Side-chain replacements in a minibinder for a BFN domain protein

The starting design is a 65-residue helical minibinder modelled against a BFN domain-containing protein from Spirosomataceae. All structures and binding outcomes here are computational predictions, not measured results.

Target sequence, possibly one domain of the protein: MQKIEVNVIALTESVSKPQHYVLILQEPKSKKRIPIIIGIHEAKSIAMFMEKLTPSRPQTHDLFISFFDKLQSKLKEVFIHTLDDQTYYSKVFFHDTYKALHEIDARPSDAIAIAIRCDCPIFISELILETTGYLIDEKGREKKGSYAEYSMRELEELLEKVILKEDYESAIRIREAIERRKKAQ

Starting binder: SRVDYLEILILVDLYEAADNGEPLDYEGFKEILESIEKEYNIDVSDEEYEDFKDYYMEKAEELQQ

The predicted pose of the binder on its target:
């Protein structure tokens, strides 16, 4: 599976899930964006670092970095490798003091919070980028047909609703999004 | 932006205050903002203050509906 580098570009409140935020990643060449729904506490941790805020005491992600520094280990990269329904899976890669490569399973929210603190690259699988990536138009709106924020279940529910409303153009786009997701699985 | 990121901090503290049954009024906003300014050693501009106040009051109203 090819991996593609992405950057954190925004955090926005989730309209669909209370007390959640949408972390927006972007692939620099295509400008495709990937939305990842994260909890508000992980969003806080990322926002604090992006705004260069220094807490009075080290917090969880800071403690993690200090632990690795004391062990003379080097964080190498983060890889968001799997999307199963609504859940993204990632790994944090690091080299130990003997330069051997290790990996740790992590939620993308935690992995990204660590990556930005270490200034290490964040990768996503090419397949996820192709299936969930979306572009925005000149007004900052999601271009039609992407539906990248939606899970497979949400897409199926949305399809039912738009058919009931006789919105067959949207139904076609949603169906195409479902088929793209099925091919990716 | 700085405003968008700081609003997350305000919102986290607002939800905590709500869970604790604390008043979600203007005094609550002042306490939360002062706590954030102290914790992170920051000062907010008058314009930022008004933006944060408006954001807080909007979210507090939503929680009380």
């Amino acid at each position: 599976m090819q991996k593609i580098e992405v950057n954190v570009i925004a955090l926005t409140e989730s309209v669909s899930k209370p007390q959640h935020y949408v972390l927006i990643l972007q692939e620099p060449k295509s400008k495709k964006r990937i939305p990842i729904i994260i909890g508000i506490h992980e969003a806080k941790s990322i926002a604090m670092f992006m705004e260069k805020l220094t807490p009075s005491r080290p917090q969880t992600h800071d403690l993690f970095i200090s632990f690795f520094d004391k062990l003379q280990s080097k964080l190498k990269e983060v890889f968001i490798h799997t999307l199963d329904d609504q859940t993204y899976y990632s790994k944090v890669f690091f080299h130990d003091t003997y330069k051997a490569l290790h990996e740790i399973d992590a939620r993308p929210s935690d992995a990204i919070a660590i990556a930005i603190r270490c200034d290490c690259p964040i990768f996503i699988s090419e397949l996820i980028l192709e299936t969930t990536g979306y572009l925005i138009d000149e007004k900052g709106r999601e271009k039609k047909g992407s539906y990248a924020e939606y899970s497979m279940r949400e897409l199926e529910e949305l399809l039912e609703k738009v058919i009931l409303k006789e919105d067959y153009e949207s139904a076609i786009r949603i169906r195409e999004a479902i088929e793209r997701r099925k091919k990716a699985q | 932006s700085r405003v968008d990121y700081l609003e997350i901090l305000i919102l986290v503290d607002l939800y905590e205050a709500a869970d604790n049954g604390e008043p979600l009024d203007y005094e609550g906003f002042k306490e939360i903002l002062e706590s954030i300014e102290k914790e992170y050693n920051i000062d907010v501009s008058d314009e930022e203050y008004e933006d944060f106040k408006d954001y807080y009051m909007e979210k507090a109203e939503e929680l009380q509906q």

The binder's first helix supplies most of the computed interface, lying along the target helix that carries I40, K44 and E51. Its second helix meets the target loop from L53 to S56, and its third reaches target E13. Each variant makes one replacement in the parent sequence, the best binder design so far.

Problem: Binder V12 rests against target I40 and K44. What does V to R at position 12 do?

Solution: The variant scores far below the parent sequence. No reliable pose emerges, perhaps because arginine is too long for this spot and brings positive charge near target K44.

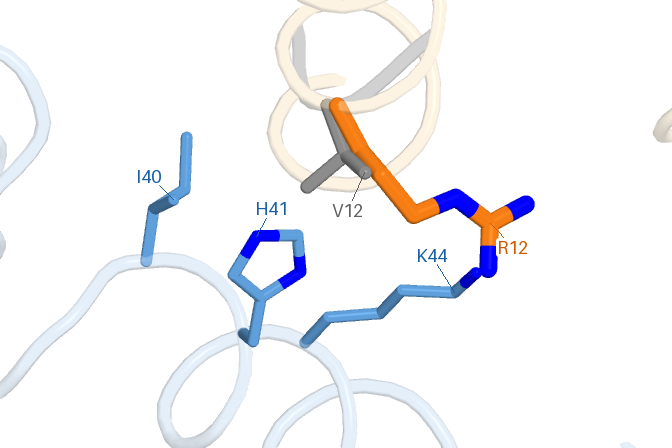
V to R at position 12, overlaid on the parent pose near target I40, H41 and K44, with the old side chain gray, the new orange and target residues blue. In every panel, a dashed line is a polar contact in that particular model; the text goes by what most predictions agree on, which may be fewer bonds.

Problem: Binder Y40 lies against target M48, L53, T54 and P55. How does Y to S at position 40 fare?

Solution: It underperforms badly in silico. Serine only grazes the patch, and binder E39 loses hydrogen bonds to target S56, suggesting that the ring also steadies its neighbor.

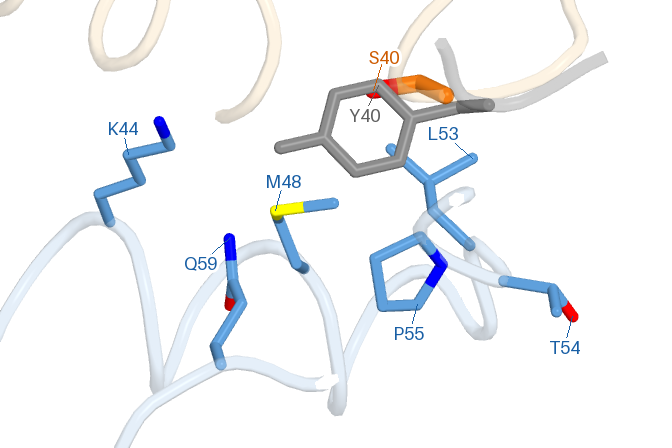
Y to S at position 40, with target M48, L53, T54 and P55.

Problem: Binder Y55 hydrogen-bonds to target E13. What follows from Y to E at position 55?

Solution: The replacement is predicted to be harmful. Glutamate sits close to target E13, and the like charges probably repel. Binder Y15 gains a hydrogen bond to that residue and binder I8 reaches target A47, while binder L11 loses target I40.

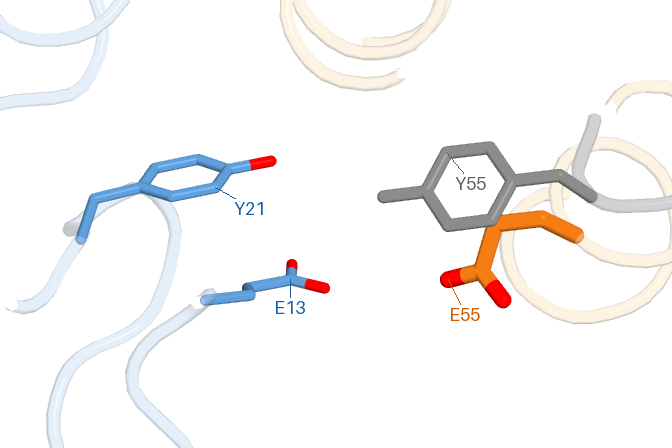
Y to E at position 55, with target E13 and Y21.

Problem: Binder Y15 contacts target Q19 and I40. What about Y to K at position 15?

Solution: This variant scores below the parent sequence. Lysine touches the same residues, so the contacts alone do not explain the drop.

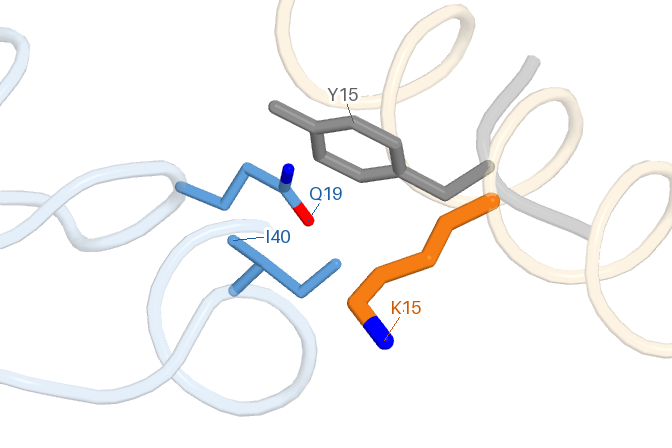
Y to K at position 15, with target Q19 and I40.

Problem: I42, in a binder loop, just brushes target L53. Does I to V at position 42 matter?

Solution: It is predicted to be harmless, scoring about level, and the parent sequence stays unchanged. Valine makes the same glancing contact, so the missing carbon probably contributed little.

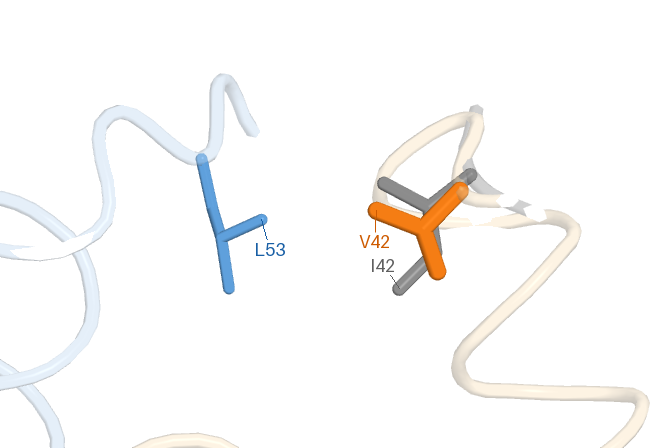
I to V at position 42, beside target L53.

Problem: How does Y to Q at position 55 compare, given the tyrosine's hydrogen bond to target E13?

Solution: It underperforms in silico. Glutamine finds no lasting contact, binder Y15 again bonds to target E13, and binder L11 again loses target I40. Since a neutral residue also falls short, losing tyrosine seems to matter apart from any repulsion.

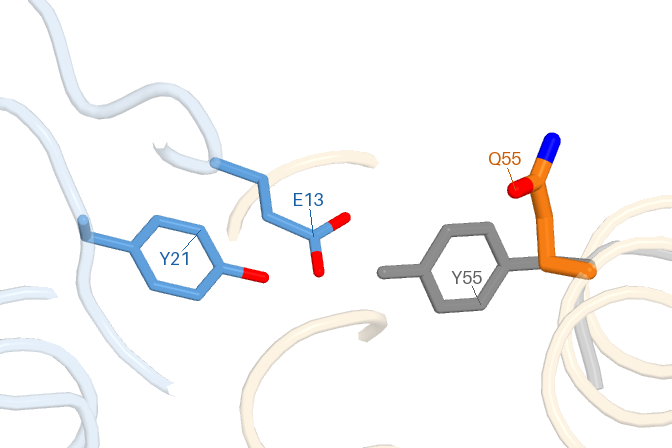
Y to Q at position 55, with target E13 and Y21.

Problem: Binder I8 nestles among target L11, Y21, A43 and K44. What happens with I to R at position 8?

Solution: The prediction is that it is very harmful. The binder's placement becomes uncertain, plausibly because a long, charged side chain suits this largely nonpolar site poorly.

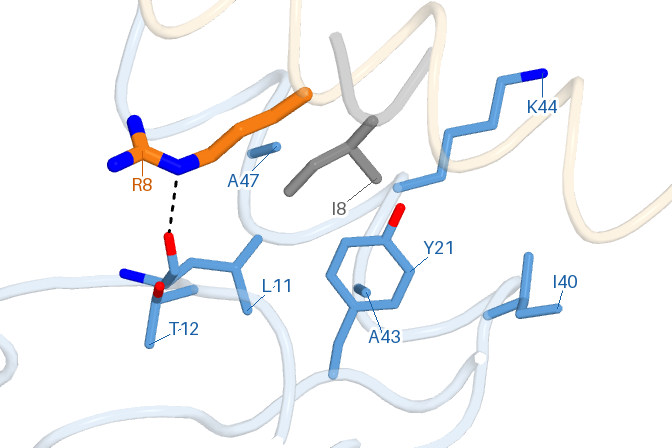
I to R at position 8, with target L11, Y21, A43 and K44.

Problem: Binder I10, in the first helix, has no consistent target contact. What does I to Y at position 10 do?

Solution: It scores far below the parent sequence. Tyrosine makes no steady contact either, and binder Y40 gains a hydrogen bond to target Q59. Neither explains the loss, which may reflect disturbed packing within the binder.

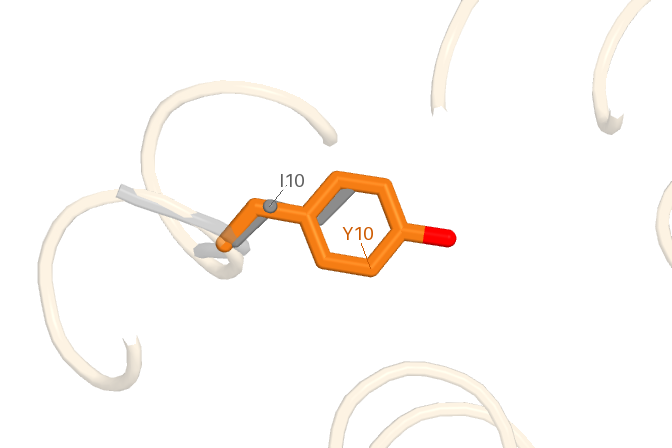
I to Y at position 10, with the old binder overlaid on the new pose and no target residue close enough to draw.

Problem: With isoleucine touching target L11, Y21, A43 and K44, how does I to Y at position 8 fare?

Solution: In silico, it underperforms severely. No dependable pose is found. Like arginine, tyrosine may simply be too large for the space.

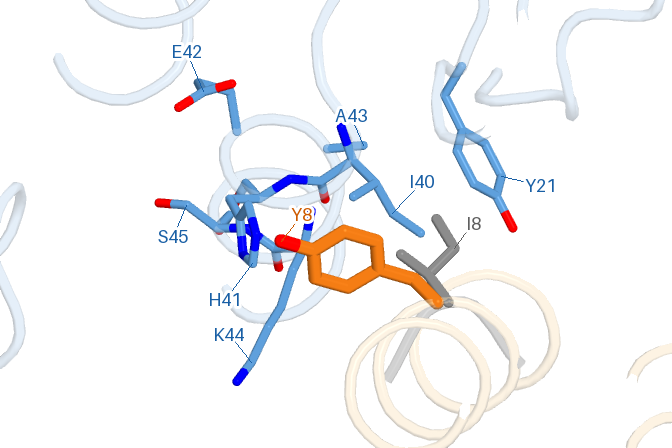
I to Y at position 8, overlaid on the parent pose near target Y21, I40, A43 and K44.

Problem: Binder L9 leans on target K44 and M48. What comes of L to E at position 9?

Solution: The variant scores above the parent sequence and takes its place. Glutamate gives up target M48 but still lies against K44, now forming a salt bridge with it. The charge pairing likely outweighs the lost nonpolar contact.

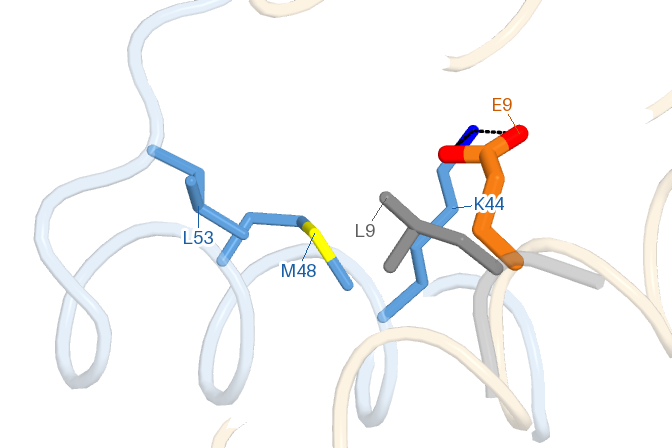
L to E at position 9, with target K44, M48 and L53.

Problem: In the parent sequence, now carrying E9, binder L6 contacts target L53. What about L to S at position 6?

Solution: This is predicted to be very harmful. The model cannot place the binder with confidence, perhaps because small, polar serine cannot reproduce the packing between leucines.

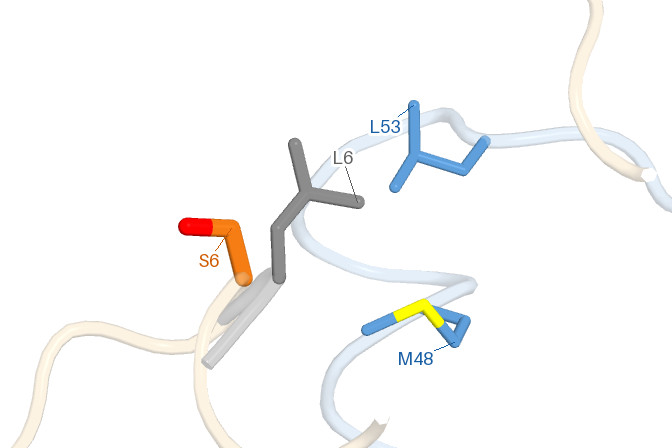
L to S at position 6, with target M48 and L53.

Problem: Binder R2 lies against target E51. How does R to K at position 2 compare?

Solution: It scores far lower, despite keeping the charge. Lysine hardly reaches target E51, suggesting that arginine's length and broad tip matter here.

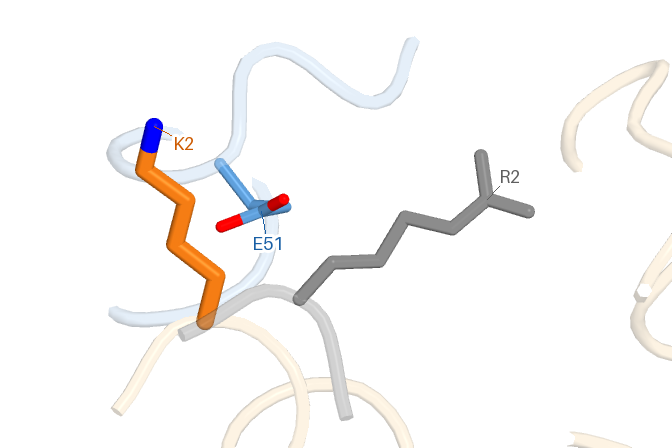
R to K at position 2, beside target E51.

Problem: What does L to R at position 6 do, where the binder's leucine meets target L53?

Solution: The variant greatly underperforms in silico. As with serine, no convincing pose appears. A small and a large polar residue both fare poorly, which points to a need for nonpolar packing.

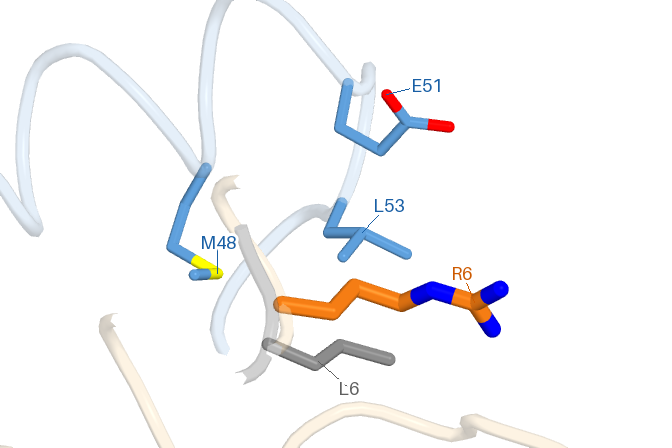
L to R at position 6, overlaid on the parent pose near target M48, E51 and L53.

Problem: Binder Y40 still covers target M48, L53, T54 and P55. What follows from Y to F at position 40?

Solution: It scores far below the parent sequence. Phenylalanine keeps those partners. Elsewhere, binder S1 and R2 gain backbone hydrogen bonds to target E51 and binder Y5 meets target K44, while binder L6 loses target L53. Removing the hydroxyl may shift the first helix, though the contacts do not readily explain so large a drop.

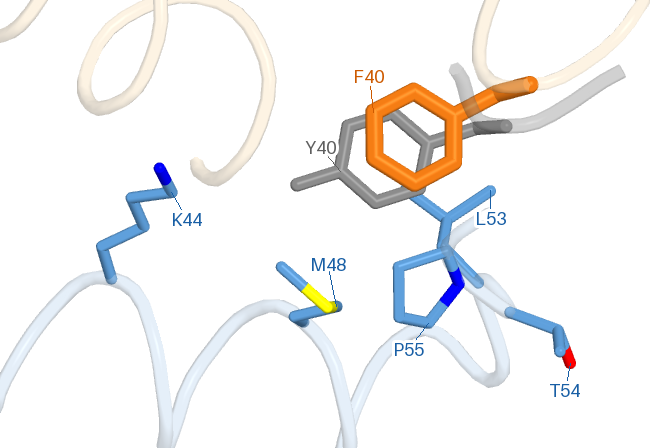
Y to F at position 40, with target M48, L53, T54 and P55.

Problem: Binder Y5 touches target A47 and E51. What happens with Y to K at position 5?

Solution: The replacement is predicted to be helpful and is carried forward alongside E9. Lysine keeps both contacts, adds target M50 and forms a salt bridge with target E51. Its carbon chain probably serves for packing while its tip pairs with the acid.

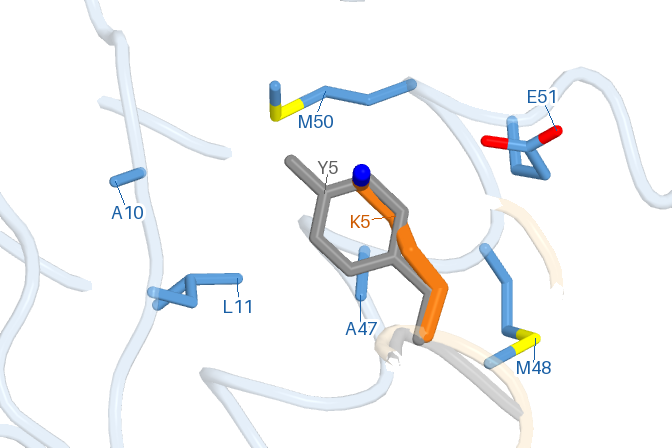
Y to K at position 5, with target A47, M50 and E51.

Problem: Binder I8 now sits against target Y21 and K44. How does I to S at position 8 fare?

Solution: It underperforms by a wide margin in silico. The pose is again uncertain. Together with arginine and tyrosine, serine suggests that this site needs both isoleucine's size and its nonpolar character.

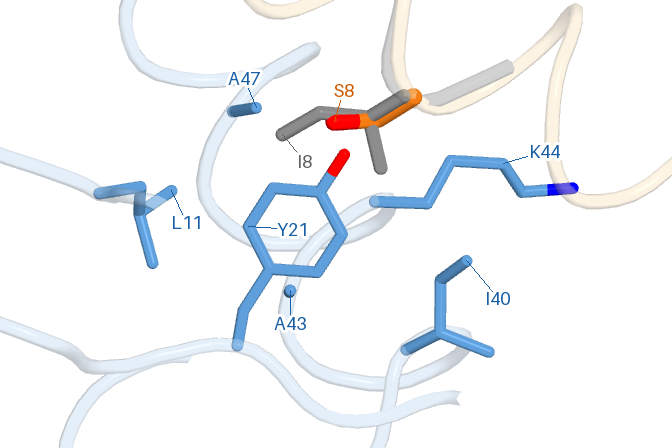
I to S at position 8, overlaid on the parent pose near target L11, Y21, A43 and K44.

The best design combines L to E at position 9 with Y to K at position 5. It scores far above the starting design, and its interface is predicted with confidence.

Final binder: SRVDKLEIEILVDLYEAADNGEPLDYEGFKEILESIEKEYNIDVSDEEYEDFKDYYMEKAEELQQ

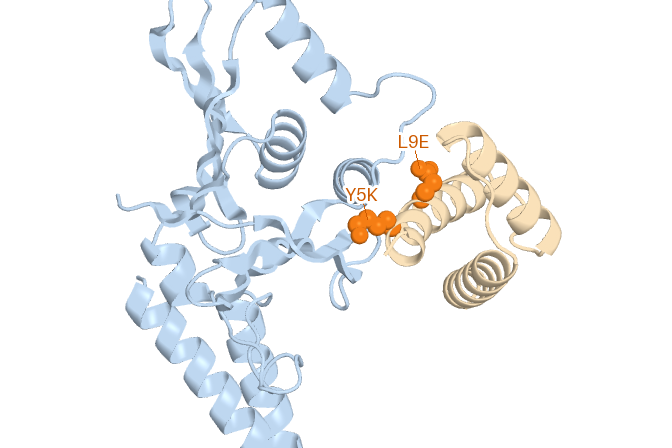
The final complex, with the target pale blue, the binder pale orange and side chains that differ from the start as orange spheres.

The predictions favor a first helix that pairs charges with the target helix: binder E9 with target K44, and binder K5 with target E51, beside arginine rather than lysine at position 2. Around these, they favor nonpolar binder residues: L6 against target L53, I8 against target Y21 and K44, and V12 against target I40. Tyrosine is preferred at binder position 15 near target Q19, at 55 for its hydrogen bond to target E13, and especially at 40 on the target loop, where binder E39 also forms hydrogen bonds.

The same predictions argue against arginine at binder positions 6, 8 and 12, serine at 6, 8 and 40, and tyrosine at 8 or 10. Even close chemical relatives deserve caution: valine is tolerated at peripheral position 42, but phenylalanine is a poor stand-in for tyrosine at 40.